Fitting a minibinder to an ester cyclase

The site on this ester cyclase from Natrialbaceae poses a problem of mixed chemistry. Greasy side chains from helices and strands lie among charged groups and exposed backbone, so a binder must cover the nonpolar surface without leaving polar atoms short of partners.

Target sequence: MDEDMTFSDPLTEVEGLDDYKDLMRGRLSALPDTDAEFHEIVAEDDVVVVHFTYRGTHEGEYKGIEPTGNKVEGTAVMIDRLKDGKIVERTEEFDTLSWFQQLGVNPAEI

Starting binder, 81 residues: MTLEEAEEIVRLLEEGKEVSEEKMEEALDYLATGGPSSAVLTEIRKDNSPSFPKSPESRAEVVEKYQLYFDLMFRLLRLLQ

Co-folded model of the target and the binder:
């Protein structure tokens, strides 16, 4: 009855609301001060698009990268598909090169 | 679940009070999916419009509601760590 949710971004795909919640817990474990500031929202029918800024400090291991203490900040777009009053699909898009560079990963080593 | 109920659950947990796992999970699901969806759909369907936002003021209000749901979701997730 409760519909599962799918989530994807350039780095990760999960199926299921429980797996999405686990992904968010992992992100908060690595960047405990994670924050999103929403700027613009548009919607048509059952699709919502949000432009936002993400922020965080790399204080825990994330995707095999040891904590660097670096602050990260960037912009992203979130696209939600709605069904029966719930989000059933969420896609996020962001600049992964910028993300890794800010985390302290040498682009030559990717 | 309502926004007020989810806010109270988060506040109780921040004060160190007990909340059942069922209620915590219900609040998290609401903040992650149902709350944000309801805020947007209500605005789109208000006058059978195919799209929104209609005015800068209306857009800003919906952005604030979407922001509030996400902020509460992050607060709750941190408490459940």
């Amino acid at each position: 009855m409760d519909e599962d949710m799918t989530f994807s971004d350039p780095l990760t795909e999960v199926e299921g609301l429980d797996d999405y919640k686990d992904l968010m817990r992992g992100r908060l474990s690595a960047l405990p001060d994670t924050d999103a500031e929403f700027h613009e929202i548009v919607a048509e029918d059952d699709v919502v698009v949000v432009h936002f800024t993400y922020r965080g400090t790399h204080e825990g291991e994330y995707k095999g990268i040891e904590p660097t203490g670096n602050k990260v900040e960037g912009t992203a777009v979130m696209i939600d598909r709605l069904k029966d009053g719930k989000i059933v699909e969420r896609t996020e898009e962001f600049d992964t090169l910028s993300w890794f560079q800010q985390l302290g990963v040498n682009p030559a080593e990717i | 679940m309502t926004l007020e109920e989810a806010e109270e659950i988060v506040r109780l947990l921040e004060e160190g009070k007990e909340v059942s796992e069922e209620k915590m999970e219900e609040a998290l699901d609401y903040l992650a999916t149902g709350g944000p969806s309801s805020a947007v759909l209500t605005e789109i369907r208000k006058d059978n419009s195919p799209s929104f936002p209609k005015s800068p003021e209306s857009r800003a209000e919906v952005v604030e509601k979407y922001q509030l749901y996400f902020d509460l979701m992050f607060r709750l997730l941190r408490l459940l760590q």

All structures and binding outcomes here are computational estimates, and none has been measured. Each step makes swaps in the parent, the best binder so far, and is compared with it. The swaps are discarded unless they yield a new parent.

Step 1 makes Q67P and D71R. The binder's Gln67 hydrogen-bonds to the backbone of target Ala36 and Phe38, while its Asp71 sits near the like-charged target Asp35. The pair is predicted to impair binding. Arg71 gains a salt bridge to Asp35, but proline cannot donate those hydrogen bonds and probably strains its helix.

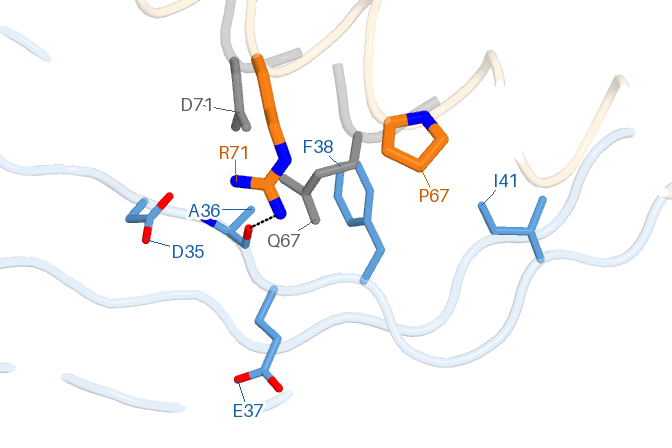
Q67P and D71R near target Asp35, Ala36 and Phe38, with old side chains gray, new ones orange and target residues blue. Each close-up shows one of several predicted models, with close polar atoms joined by dashes; only those that persist from model to model count as bonds in the text.

Step 2 combines N48R and Y66G. The binder's loop residue Asn48 has no lasting partner, whereas its Tyr66 lies against target Phe38, Ile41, Val50 and Met78 and hydrogen-bonds to Asp80. The result is expected to be a stronger binder and becomes the parent. Arg48 only brushes target Glu44, and Gly66 grazes Phe38 and Ile41. Binder Ser37 now bonds to Asp80, and binder Ala32 reaches target Tyr20. Removing the ring may let the helices settle differently, though neither swap is tested alone.

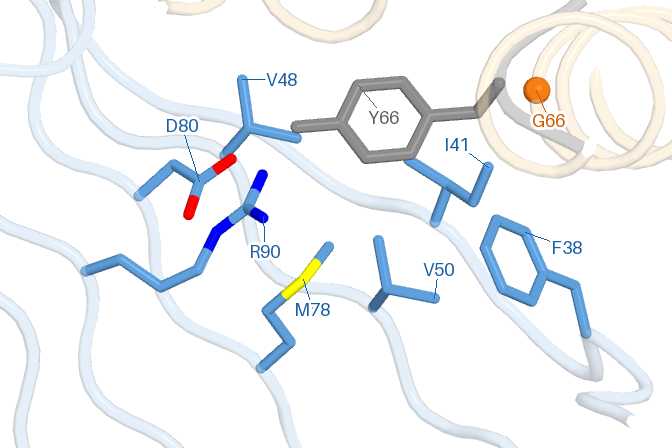
Y66G beside target Phe38, Ile41, Val50, Met78 and Asp80.

Step 3 tries T33S and F70S. Binder Thr33 touches target Leu17 and shares a backbone hydrogen bond with Ile87, and binder Phe70 covers target Phe38 and Met78. The calculation disfavors this design. Ser33 shifts its backbone bond to target Met1, and Ser70 loses Met78. A small polar group is probably poor cover for that greasy patch.

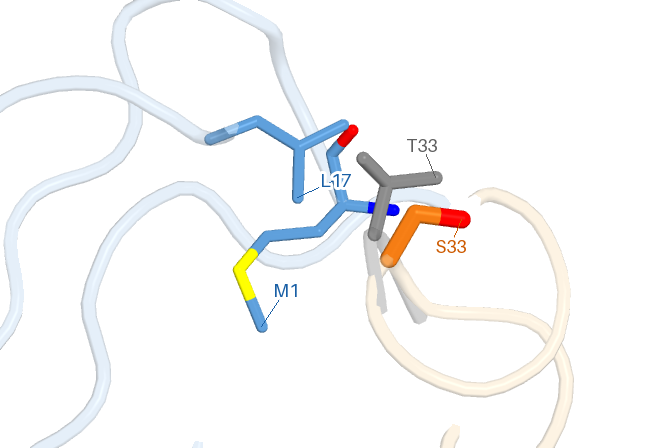
T33S with target Met1 and Leu17.

In step 4, I44P replaces a binder residue touching target Val42 and Ala43, and L77H replaces one resting on target Met24. Binding is predicted to be greatly impaired. No reliable complex emerges, so the new contacts are unknown. Proline may disrupt the third helix, and histidine may be too polar for its neighbors.

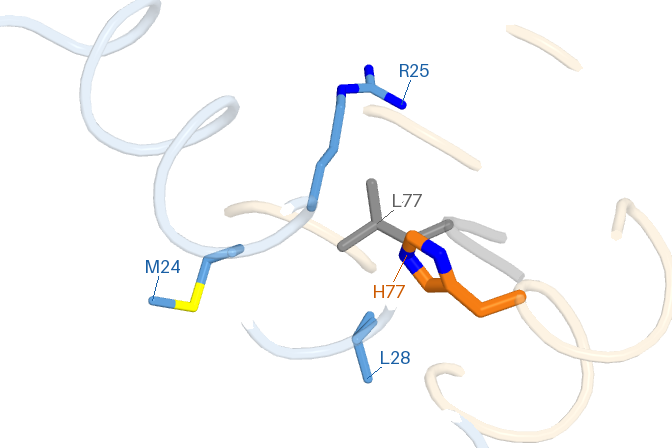
L77H with target Met24, Arg25 and Leu28.

Step 5 pairs T33I, at the contact with target Leu17 and Ile87, with F70W, over target Phe38 and Met78. A weaker binder is expected. Ile33 touches Met1, Leu17 and Ile87 but loses the backbone bond, while Trp70 extends to target Ala36. The added bulk may fit less well despite reaching further.

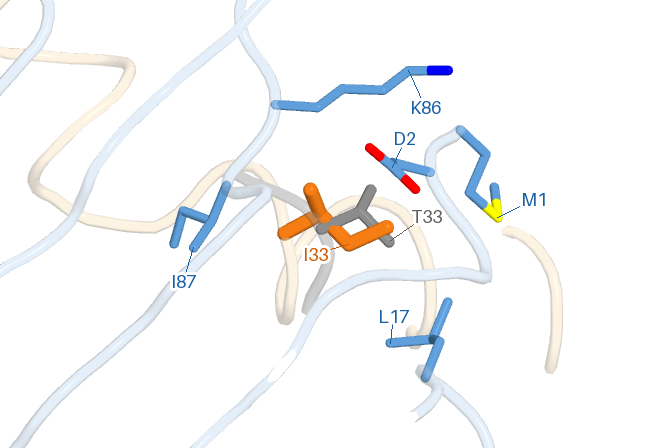
T33I among target Met1, Leu17 and Ile87.

Step 6 brings R48E and F74W. Binder Arg48 skims target Glu44, and binder Phe74 sits against target Met24 and Thr34. These swaps are predicted to impair binding. Trp74 keeps both neighbors and adds target Leu28, while Glu48 finds no partner. Crowding by the larger ring or repulsion from the acidic target could be responsible.

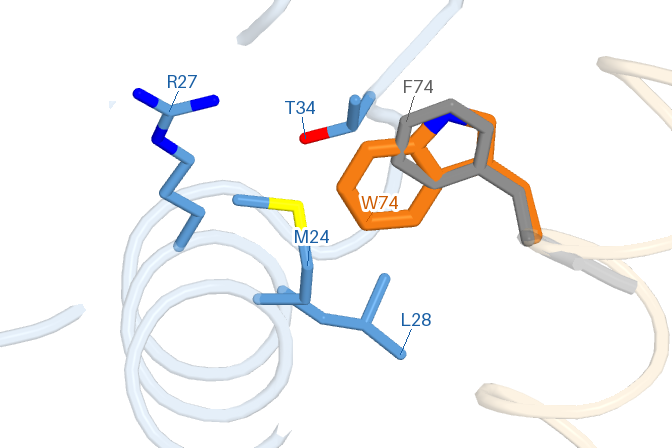
F74W with target Met24, Leu28 and Thr34.

Step 7 makes L28I, where the binder leans on target Lys21, and R48K, at the light contact with target Glu44. The calculation strongly disfavors them. Neither new residue stays in contact, and the binder's second helix loses its contact with target Tyr20 and its backbone bond to Ile87. Isoleucine branches close to the backbone, which may unseat this helix.

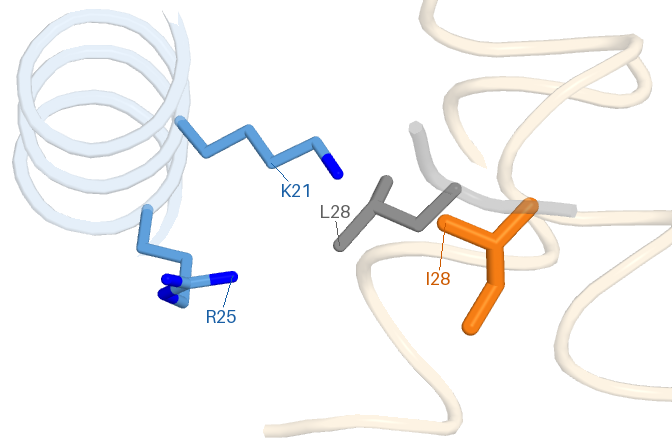
L28I near target Lys21 and Arg25.

Step 8 introduces Q67Y and F70Y, replacing the glutamine bonded to the backbone of target Ala36 and Phe38 and the ring over Phe38 and Met78. This is expected to be a much weaker binder. Both tyrosines touch Phe38, and Tyr70 reaches target Val50 as well as Met78. The glutamine's hydrogen bonds are gone, however, and a hydroxyl may be costly to bury here.

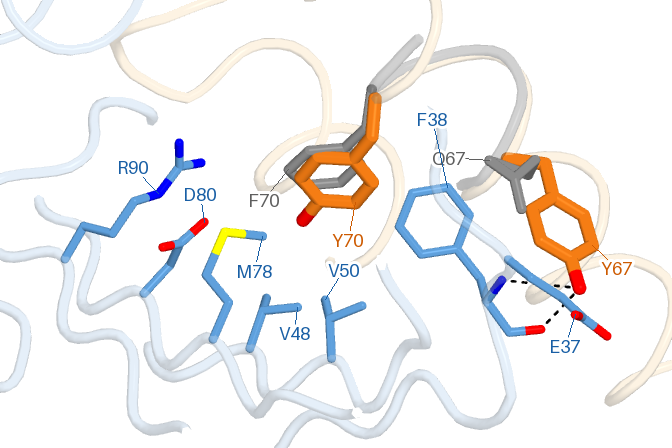
Q67Y and F70Y around target Phe38, Val50 and Met78.

Step 9 uses Q67L at the same backbone-binding position and F74Y at the contact with target Met24 and Thr34. A large loss of binding is predicted, and the modelled complex is too uncertain to read. Leucine cannot replace the amide's hydrogen bonds, which offers one possible explanation.

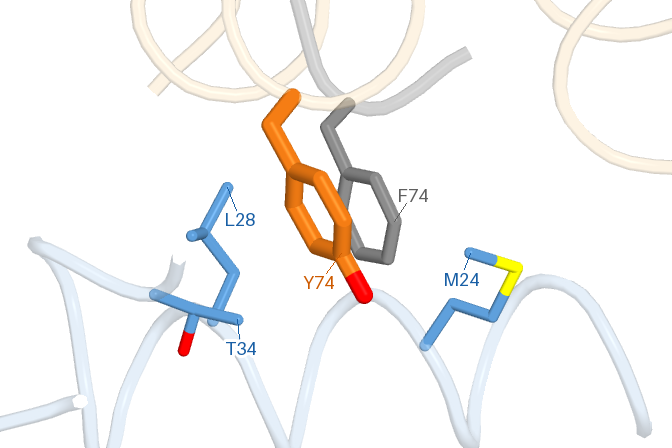
F74Y with target Met24, Leu28 and Thr34.

Step 10 joins T33S to A60R. Binder Thr33 meets target Leu17 and Ile87, while binder Ala60 has no regular contact. The pair is predicted to improve binding and gives the new parent. Ser33 preserves both interactions, Arg60 finds no partner, and binder Ala32 gains target Lys21. These contacts explain little, although extra positive charge may suit an acidic target. The result also suggests that F70S was the liability in step 3.

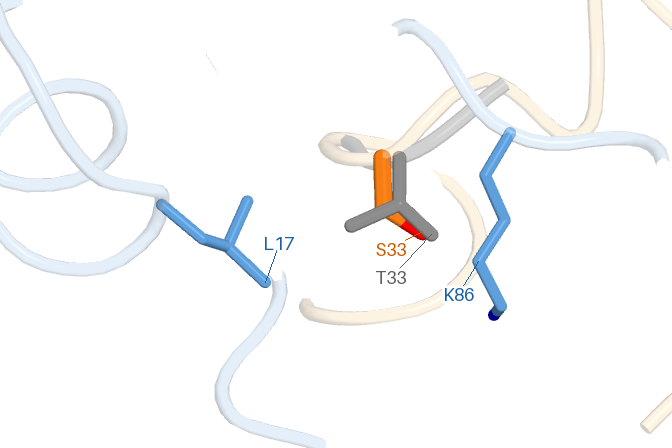
T33S with target Leu17 and Lys86.

Step 11 makes I44V and S51N. Binder Ile44 rests on target Ala43, which binder Ser51 just grazes. Predicted binding is essentially unchanged, so the parent stays. Val44 retains Ala43 and Asn51 loses touch, suggesting some tolerance at this edge.

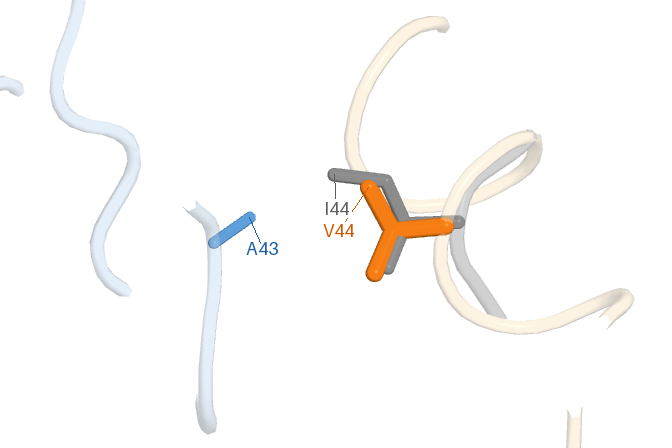
I44V beside target Ala43.

Step 12 combines F70S and F74L, replacing the rings over target Phe38 and Met78 and over target Met24 and Thr34. The design is strongly disfavored by the calculation. Ser70 keeps only Phe38, and Leu74 makes glancing contact with target Leu28, Thr34 and Asp35. The second helix also loses contacts, so the rings probably help seat the whole binder.

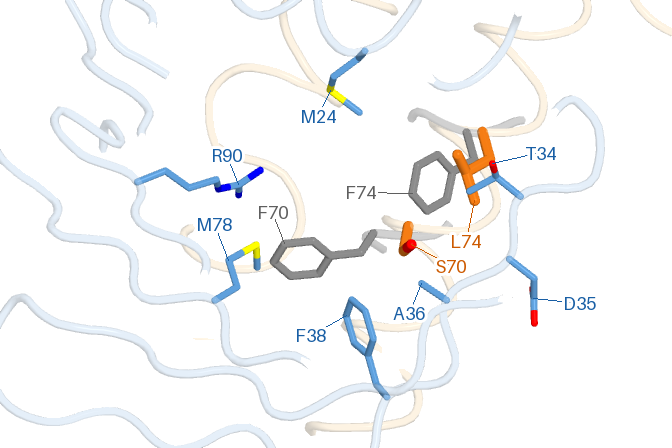
F70S and F74L with target Met24, Thr34, Phe38 and Met78.

Step 13 tries M73F with F74L. Both original binder residues touch target Met24, and Phe74 also meets Thr34. The expected result is a weaker binder. Phe73 spans target Tyr20 and Met24, but Leu74 holds only target Leu28. A ring next door apparently does not make up for the one removed.

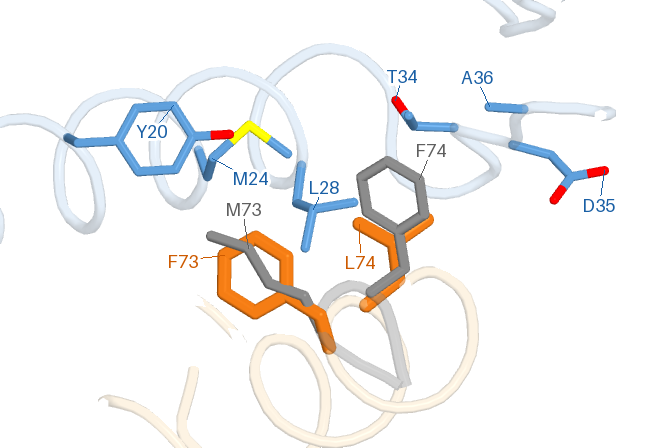
M73F and F74L with target Tyr20, Met24, Leu28 and Thr34.

Step 14 pairs M24A with M73F. The binder's own Met24 has no persistent contact, while its Met73 touches the target's Met24. The calculation sees little difference, and the parent is retained. Ala24 remains uninvolved and Phe73 keeps the methionine contact, which points toward F74L as the cost in step 13.

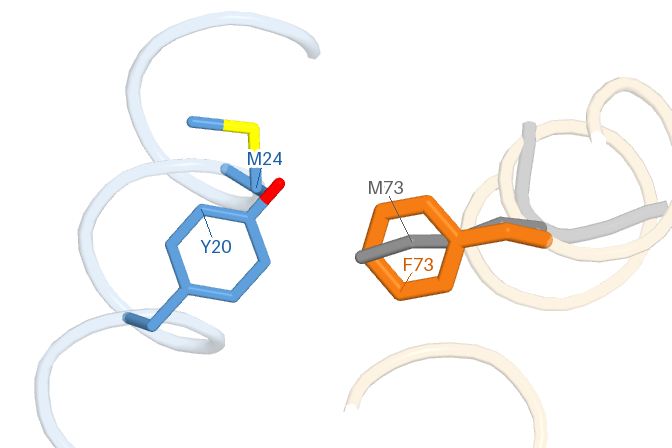
M73F with target Tyr20 and Met24.

Step 15 makes S37N and L41G in the third helix. Binder Ser37 hydrogen-bonds to target Asp80 and touches Leu82, and binder Leu41 covers target Val48 and Leu82. The swaps are predicted to impair binding severely. Asn37 loses the bond and only brushes Leu82, while Gly41 loses contact altogether. Polar and nonpolar anchors vanish together, and glycine may also loosen the helix.

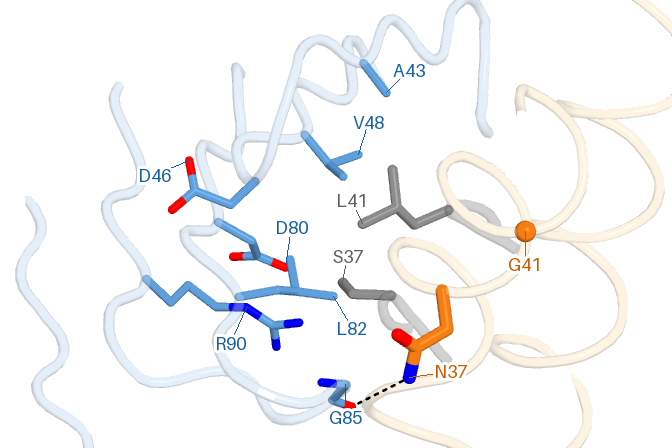
S37N and L41G with target Val48, Asp80 and Leu82.

Step 16 brings S51G, at the faint contact with target Ala43, and F70A, over target Phe38 and Met78. A far weaker binder is expected. Gly51 has no partner, Ala70 loses Met78, and binder Gln67 no longer lies against Phe38. Alanine is nonpolar but probably too small to fill the ring's place.

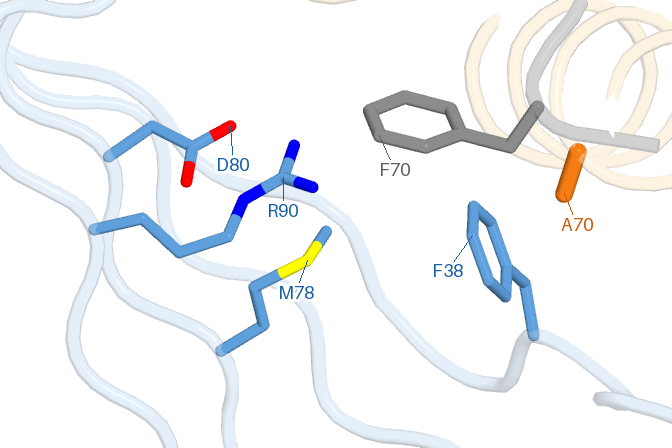
F70A with target Phe38 and Met78.

Step 17 combines V63F and Q67L. Binder Val63 lies along target Phe38, His39, Glu40 and Ile41, and binder Gln67 bonds to the backbone of Ala36 and Phe38. The calculation weighs heavily against the pair. Phe63 loses Ile41, and Leu67 touches Phe38 without hydrogen bonding. Unsatisfied backbone groups are again a likely cost.

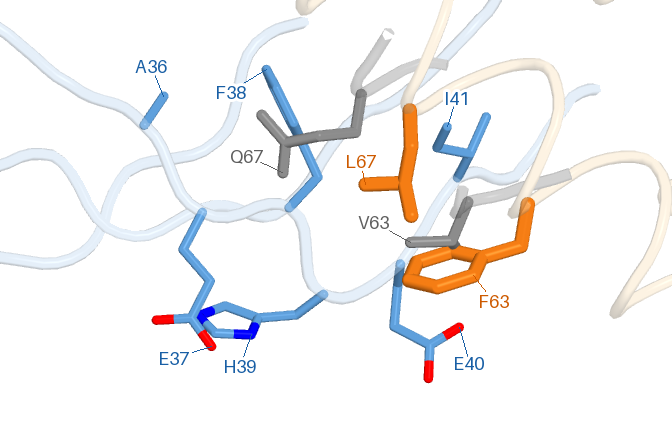
V63F and Q67L along target Ala36 to Ile41.

Step 18 makes V63I, along target Phe38 to Ile41, and M73Y, against target Met24. Binding is predicted to stay about the same, and the parent stands. Ile63 keeps Phe38 and Glu40, and Tyr73 keeps Met24, so both positions seem to allow some variation.

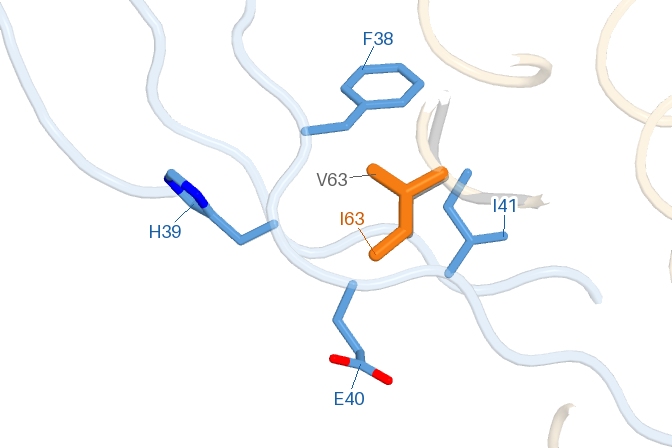
V63I with target Phe38, His39, Glu40 and Ile41.

The best design comes from step 10 and carries T33S, N48R, A60R and Y66G. It has a confidently modelled interface and is expected to be a much stronger binder than the start.

Final binder: MTLEEAEEIVRLLEEGKEVSEEKMEEALDYLASGGPSSAVLTEIRKDRSPSFPKSPESRREVVEKGQLYFDLMFRLLRLLQ

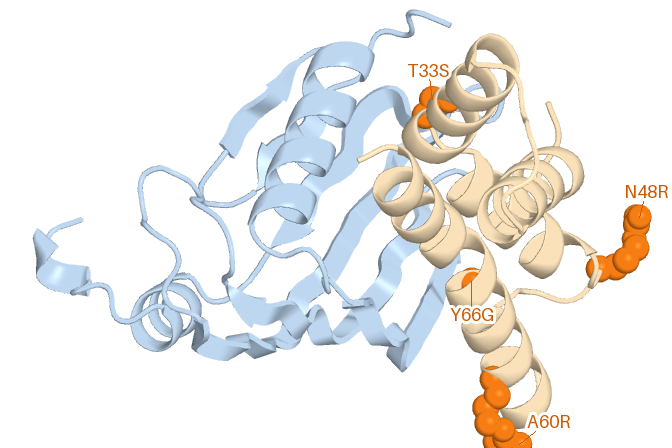
The whole final complex, with the target pale blue, the binder pale orange and side chains that differ from the start as orange spheres.

The predictions favor a fourth helix that presents Phe70 to target Phe38 and Met78, Phe74 to target Met24 and Thr34, and Leu77 to target Met24 and Leu28. They also favor Gln67, whose amide satisfies exposed target backbone. Elsewhere, the preferred binder has Leu28 against target Lys21, a small residue at 33 that permits the backbone bond to Ile87, Ser37 bonded to Asp80, and Leu41 over Val48 and Leu82. Binder position 66 needs no large side chain, while 73 accepts methionine or an aromatic ring.

Because swaps came in pairs, these individual preferences remain inferences. The calculations argue against helical prolines, replacing Gln67, and shrinking, enlarging or adding a hydroxyl to the rings at 70 and 74. They favor a close fit with satisfied polar groups over added bulk.